Biochemist: What are we starting from, and how does the binder sit?

Structural biologist: The target is a transposon-transfer assisting protein from Bacillota, or possibly one domain of it. The binder is a 92-residue minibinder.

Biochemist: The target reads: MDEYSRIIIEKYCMSHKKTKKSMLLRNLLELSYTMECEPEEEEMMQLSNFIAREKDPELKGALEDLDEFFCW

The starting binder reads: SEEEIKIVSEKTRKKLIKMAKEGADEEELRKLVKEFLKGLRGLTFREYFRIMLNIAKSAKEELEKEGASSEVLERLKKYKYLIFRILDEEVQ

Predicted complex (target, then binder):
């Protein structure tokens, strides 16, 4: 996984504000198709954990959209 | 409306399948995305994203069912990345 994606994931984990988290997930998605980056197995497991733990329905939906985009 | 989404999705899916089989350049893919957006107005980016993702996955499933070569399937995967990059550019 590239360095920018790891930084975005780390910032998502550390953020407390919904609007910040939403922006970070959108940036991660943009980065993935701009750089044509594919997640490794570890990153897919991490995403699954985020989906399971996320309580906000809109953020959970954004995480599920990322998961569906990567699951080709 | 749901019917408009269904009609535009089917048209876009058929074109995408043809492009994957025959090969298309980025300008042809941009035209495809522009026609998709012209056919569906007043949606959010997330709604456009989800509709287009469903179209791409349905195209993949149909090509797999038809026994498409690995070359065609790999080309469709490349088109997925290009299409979503173009979608992001056109909606913003």
């Amino acid at each position: 996984m590239d360095e920018y994606s790891r930084i975005i994931i780390e910032k998502y984990c550390m953020s407390h504000k919904k609007t910040k988290k939403s922006m970070l997930l959108r940036n991660l998605l943009e980065l993935s198709y701009t750089m044509e980056c594919e997640p490794e197995e570890e990153e897919m497991m991490q995403l699954s954990n985020f989906i399971a733990r996320e309580k906000d329905p809109e953020l959970k939906g954004a995480l599920e959209d990322l998961d569906e985009f990567f699951c080709w | 409306s749901e019917e408009e989404i269904k009609i535009v999705s089917e048209k876009t899916r058929k074109k995408l399948i043809k492009m994957a089989k025959e090969g298309a350049d980025e300008e042809e893919l941009r035209k495809l995305v522009k026609e998709f957006l012209k056919g569906l107005r007043g949606l959010t980016f997330r709604e456009y994203f989800r509709i287009m993702l469903n179209i791409a996955k349905s195209a993949k499933e149909e090509l797999e069912k038809e026994g498409a070569s690995s070359e065609v399937l790999e080309r469709l995967k490349k088109y997925k990345y290009l299409i979503f990059r173009i979608l992001d550019e056109e909606v913003q």

Structural biologist: Binder helices 3 and 4 lie against the target's Tyr33, Phe69 and Trp72, with acidic target residues nearby. Every structure here, and every gain, loss or tie, is a computational estimate, not a measurement.

Biochemist: The first round mutates the binder with F45W+K80A.

Structural biologist: Phe45 touches the target's Arg26, while Lys80 lies against its Phe69 and Trp72 and hydrogen-bonds to the Phe69 backbone. The pair scores below the start, with no reliable placement. Alanine cannot make that side-chain bond, though either mutation could be responsible.

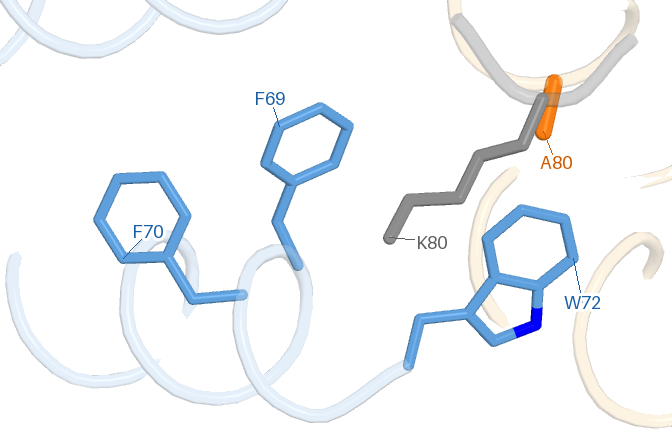
K80A near the target's Phe69, Phe70 and Trp72, with the old side chain gray, the new one orange and target residues blue. Here and below, any dashes link polar atoms that lie close in one sampled model; only those that persist from model to model count as bonds in the text.

Biochemist: What about K57L+F84H?

Structural biologist: Lys57 hydrogen-bonds to the target's backbone at Glu68 and Cys71, and Phe84 meets its Tyr33 and Phe69. The calculation disfavors this. Both replacements still touch the target, but leucine cannot form those bonds, and binder Asp88 loses its bond to Tyr33.

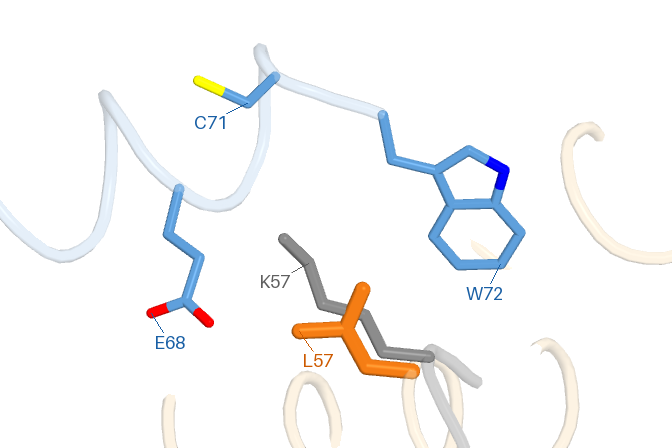
K57L beside the target's Glu68, Cys71 and Trp72.

Biochemist: And L53S+K60Y?

Structural biologist: Leu53 rests on the target's Glu68 and Phe69, Lys60 on its Trp72. The modelled interaction gets weaker and the pose becomes uncertain. Serine may leave Phe69 poorly covered.

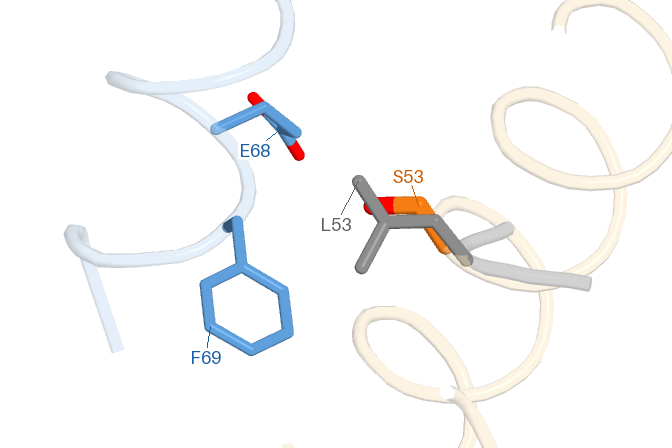
L53S with the target's Glu68 and Phe69.

Biochemist: Next is R46L+Y81V.

Structural biologist: Arg46 forms a salt bridge with target Asp65. Tyr81 spans target Tyr33, Glu36 and Phe69 and hydrogen-bonds to Glu38. The variant scores far below the parent sequence, without a dependable pose, plausibly because neither replacement can make those polar links.

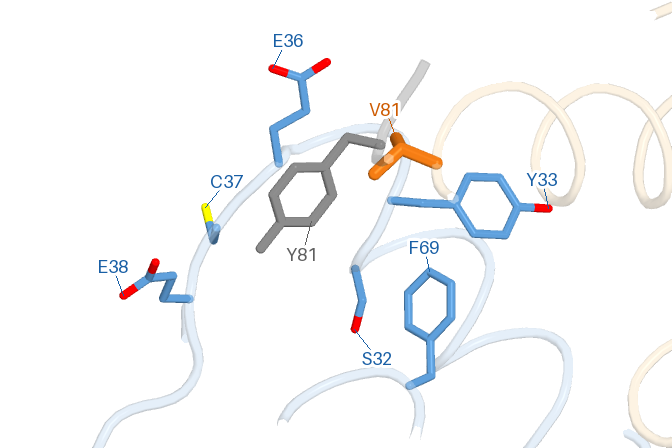
Y81V among target residues including Tyr33, Glu38 and Phe69.

Biochemist: How does K60Y+D88K fare?

Structural biologist: Lys60 touches target Trp72. Asp88 pairs with target Arg26 and bonds to Tyr33, but sits near the like-charged Glu30. The change is expected to hurt. Tyr60 keeps the Trp72 contact, and Lys88 bridges to Glu30 but gives up the Arg26 and Tyr33 bonds, perhaps a poor trade. Binder Lys57 also loses its backbone bonds.

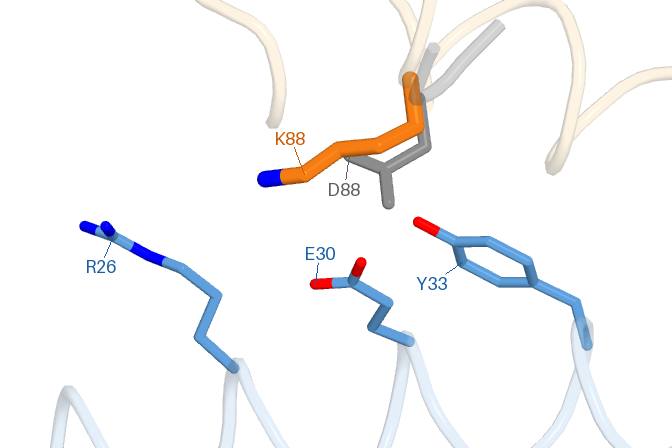
D88K with the target's Arg26, Glu30 and Tyr33.

Biochemist: Then K77Y+F84W?

Structural biologist: Lys77 bridges to target Glu38 and touches Trp72, and Phe84 meets target Tyr33 and Phe69. This pair is disfavored. Tyr77 turns the salt bridge into a hydrogen bond, while Trp84 leaves Tyr33 for the target's Leu29 and Glu30, possibly because it is too bulky.

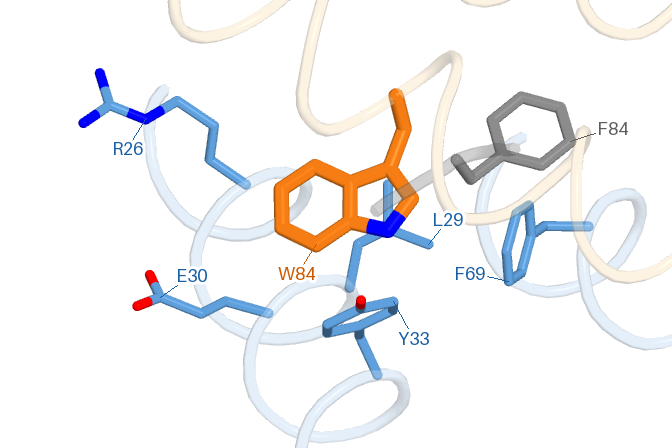
F84W near the target's Leu29, Glu30, Tyr33 and Phe69.

Biochemist: What does F84A+R85K do?

Structural biologist: Phe84 sits against target Tyr33 and Phe69, and Arg85 only grazes Tyr33. The modelled interaction gets much stronger, making this the parent sequence. Ala84 still touches both rings and Lys85 settles on Tyr33. Binder Phe45 gains target Leu29 and binder Tyr81 gains Ser32 and Cys37, although Lys57 loses its backbone bonds. A smaller residue 84 may let the helix seat closer, but the two mutations share the credit.

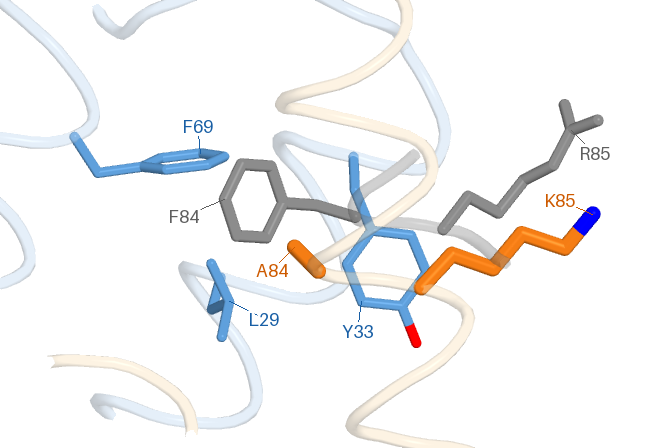
F84A+R85K with the target's Leu29, Tyr33 and Phe69.

Biochemist: From there, F45Y+E74Q?

Structural biologist: Phe45 now touches target Arg26 and Leu29, while Glu74 has no lasting contact. The calculation strongly disfavors the pair. Tyr45 loses Leu29, and binder Lys57 leaves target Glu68 and Trp72. The added hydroxyl may fit poorly there.

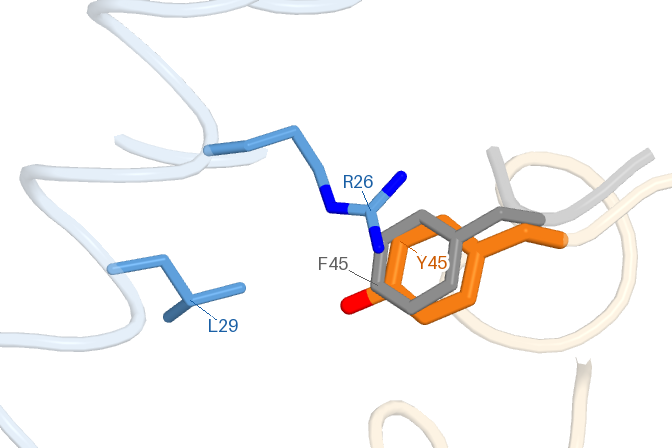
F45Y beside the target's Arg26 and Leu29.

Biochemist: And E66Q+E89K?

Structural biologist: Neither binder glutamate steadily touches the target. The variant scores above the parent sequence and replaces it. The new residues make no steady contacts either, so contacts cannot explain it. A more positive binder may suit this acidic target.

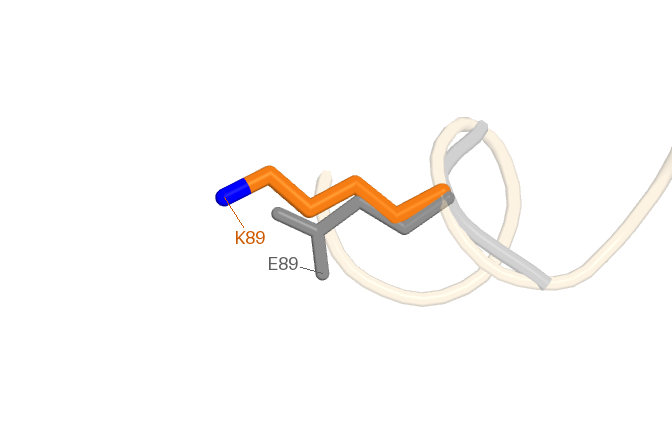
E89K, with no target residue close enough to draw.

Biochemist: Now K77I+A84D.

Structural biologist: Lys77 leans on target Trp72, and Ala84 on Tyr33 and Phe69. This is expected to hurt badly, and no trustworthy pose emerges. Burying aspartate against aromatic rings is probably costly, though Ile77 may contribute.

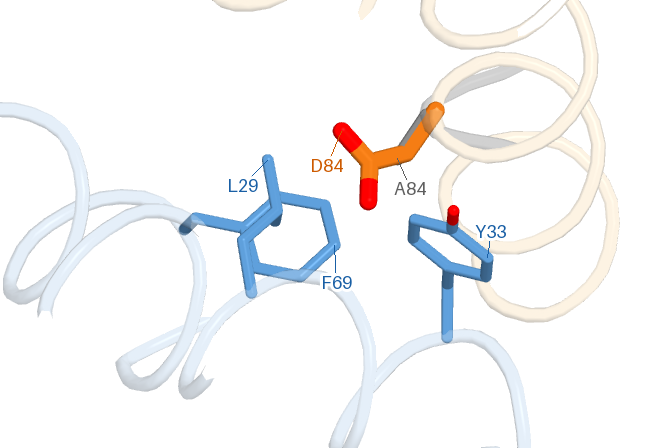
A84D laid onto the parent's pose, near the target's Leu29, Tyr33 and Phe69.

Biochemist: What of K80M+Y81N?

Structural biologist: Lys80 bonds to the target's Phe69 backbone, and Tyr81 touches its Ser32, Tyr33, Glu36, Cys37 and Phe69 while bonding to Glu38. The modelled interaction gets much weaker, its geometry unresolved. Methionine lacks lysine's amine, and asparagine is probably too short to cover that patch.

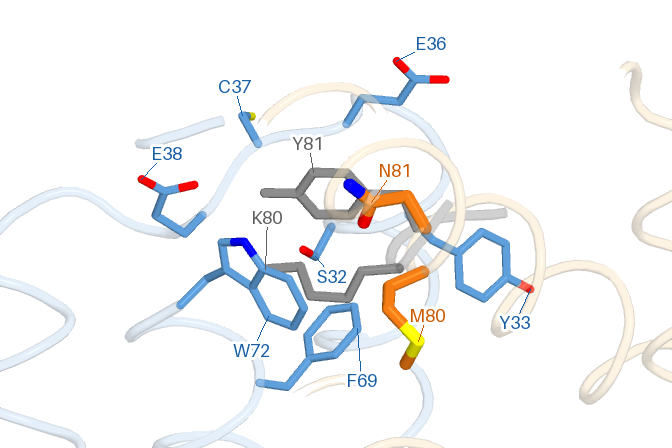
K80M+Y81N laid onto the parent's pose, with target residues including Tyr33, Glu38, Phe69 and Trp72.

Biochemist: And F49E+L53G?

Structural biologist: Phe49 covers target Leu29, Asp65 and Phe69, and Leu53 covers Glu68 and Phe69. The result scores far lower, with no convincing placement. Both nonpolar side chains are gone, and glutamate would likely repel Asp65.

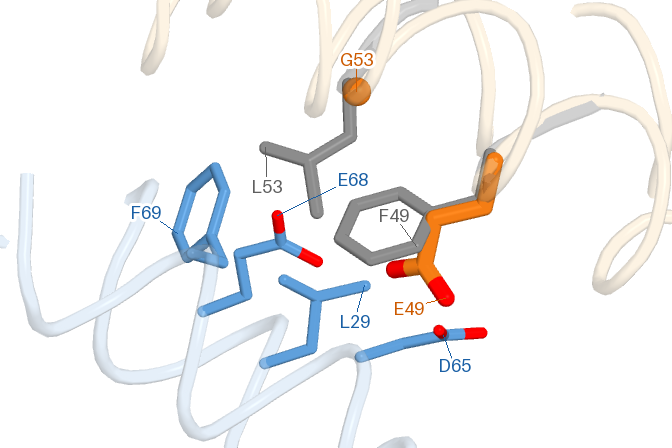
F49E+L53G laid onto the parent's pose, by the target's Leu29, Asp65, Glu68 and Phe69.

Biochemist: How about K11E+K85Y?

Structural biologist: Lys11, in helix 1, has no steady target contact, and Lys85 touches target Tyr33. The pair is heavily disfavored. Tyr85 keeps that contact, but binder Tyr81 loses target Glu36 and Cys37. The ring's bulk or the loss of positive charge could be responsible.

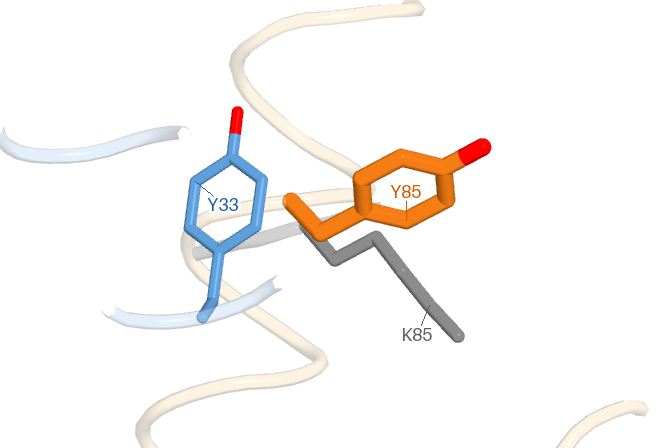
K85Y beside the target's Tyr33.

Biochemist: Then L53I+K78Y?

Structural biologist: Leu53 touches target Glu68 and Phe69, while Lys78 now only brushes Glu36. This scores below the parent sequence. Yet Ile53 adds target Asp65, Tyr78 rests on Glu36, and binder Lys57 regains its bond to target Cys71, so the contacts leave the decline unexplained.

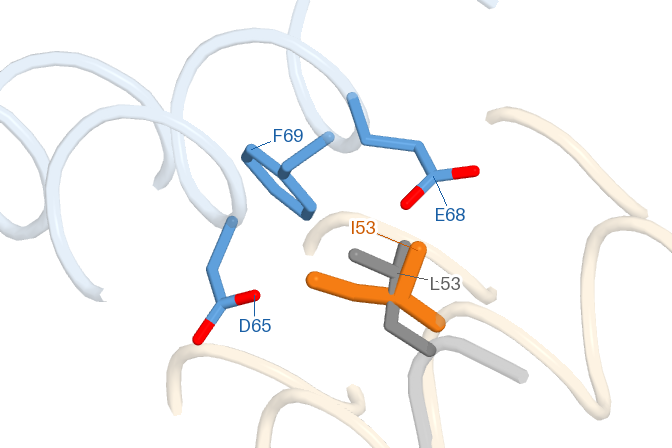
L53I with the target's Asp65, Glu68 and Phe69.

Biochemist: What happens with K60W+Y81Q?

Structural biologist: Lys60 meets target Trp72, and Tyr81 reaches from the target's Tyr33 across the loop to Glu38. The modelled interaction weakens sharply. Trp60 stays on Trp72, but Gln81 retains only Phe69, suggesting that the tyrosine ring's breadth matters.

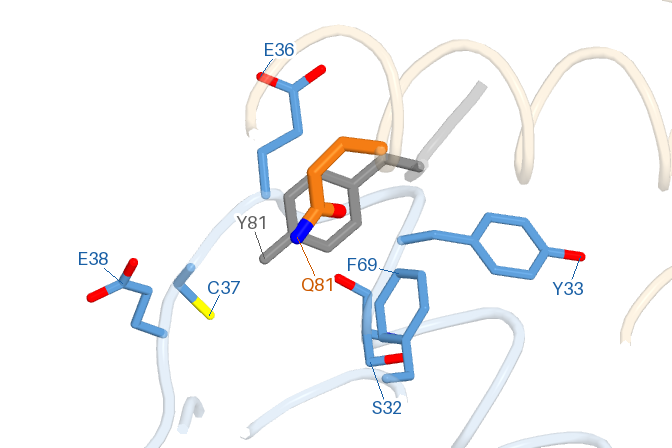
Y81Q among target residues including Tyr33, Glu36, Cys37 and Phe69.

Biochemist: And F49Y+K80L?

Structural biologist: Phe49 lies on target Leu29, Asp65 and Phe69, and Lys80 bonds to the Phe69 backbone. The calculation comes down hard against this, and the pose is doubtful. Leucine cannot supply that bond, and tyrosine may bury a hydroxyl without a partner.

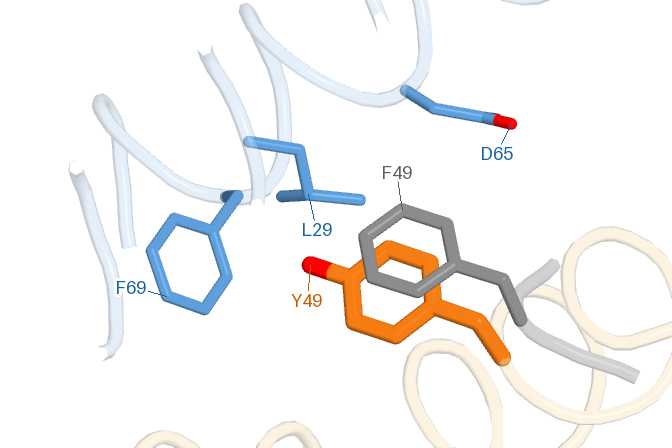
F49Y near the target's Leu29, Asp65 and Phe69.

Biochemist: Next, K80N+Y81R.

Structural biologist: Lys80 holds the target's Phe69 backbone, and Tyr81 covers its Tyr33 and the adjoining loop. The variant scores far below the parent sequence. Asn80 still touches Phe69 and Trp72 but lacks the backbone bond. Arg81 bridges to Glu38 yet otherwise keeps only Phe69. New hydrogen bonds elsewhere, to target Arg26 and Trp72, apparently cannot compensate.

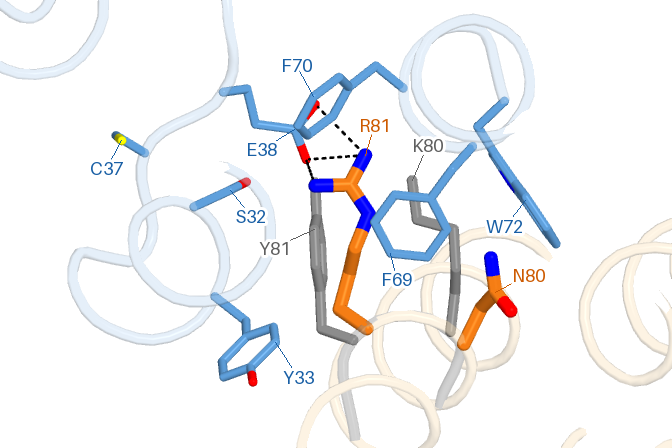
K80N+Y81R with target residues including Tyr33, Glu38, Phe69 and Trp72.

Biochemist: What about F45L+K80S?

Structural biologist: Phe45 touches target Arg26 and Leu29, and Lys80 touches Phe69 and Trp72. These mutations are expected to hurt greatly, leaving the placement unclear. Serine probably cannot reach the Phe69 backbone, and leucine offers less surface than phenylalanine.

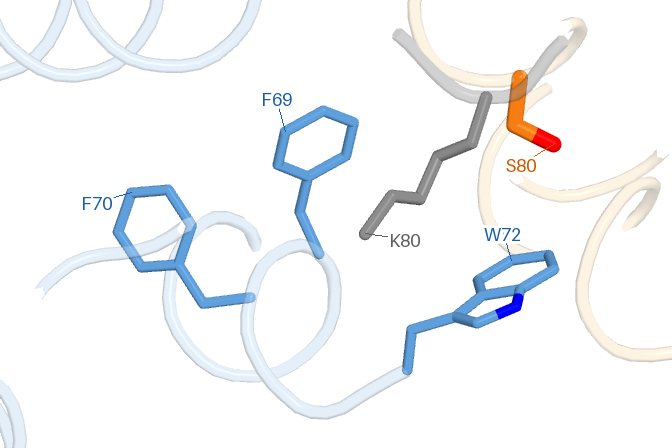
K80S laid onto the parent's pose, near the target's Phe69, Phe70 and Trp72.

Biochemist: And E4I+E47Q?

Structural biologist: Glu4 in helix 1 and Glu47 in helix 3 have no lasting target contact. The calculation favors the pair, so it is kept. Neither replacement gains a steady contact, and shedding negative charge is again only a possible explanation.

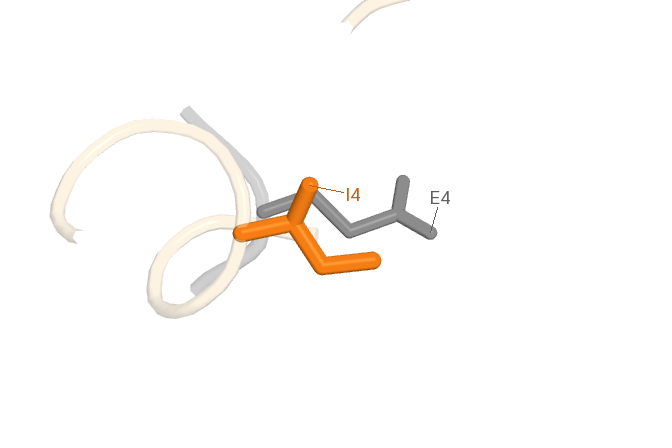
E4I, with no target residue near enough to draw.

Biochemist: Which design comes out best overall?

Structural biologist: The one carrying F84A+R85K, E66Q+E89K and E4I+E47Q. It scores far above the start, with a confidently predicted interface.

Its sequence is: SEEIIKIVSEKTRKKLIKMAKEGADEEELRKLVKEFLKGLRGLTFRQYFRIMLNIAKSAKEELEKQGASSEVLERLKKYKYLIAKILDKEVQ

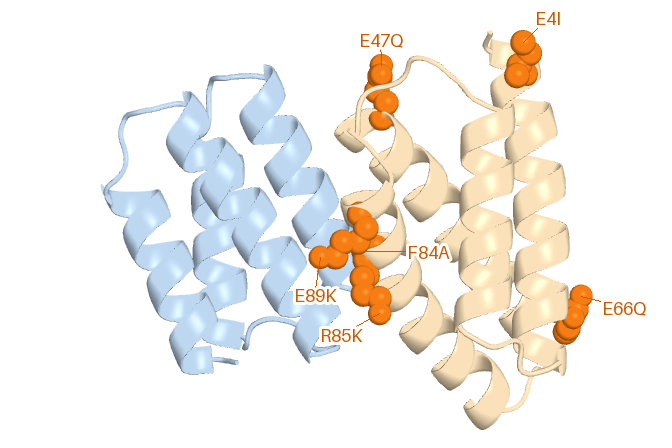
The final complex, with the target pale blue, the binder pale orange and the side chains that differ from the start as orange spheres.

Biochemist: So what does this target want from a binder?

Structural biologist: The predictions favor nonpolar cover for its Leu29 and Phe69, from binder Phe45, Phe49 and Leu53. They favor Lys80 bonding to the target's Phe69 backbone, and Tyr81 spanning its Tyr33 and the loop to Glu38. A small, uncharged Ala84 together with Lys85 suits target Tyr33.

Around that core, binder Ala56, Lys57, Lys60, Leu76, Lys77 and Lys80 enclose target Trp72. Binder Arg46, Arg50 and Lys77 pair with the target's Asp65, Glu68 and Glu38 between them, and binder Asp88 holds target Arg26 and Tyr33.

Mutations come in pairs throughout, so individual effects remain inferences. The predictions argue against replacing Lys80 or Tyr81, altering the nonpolar trio even conservatively, placing bulk or negative charge at binder position 84, or putting aromatic rings at 60 or 85. They tend to favor fewer glutamates away from the interface, provided the contact residues are preserved.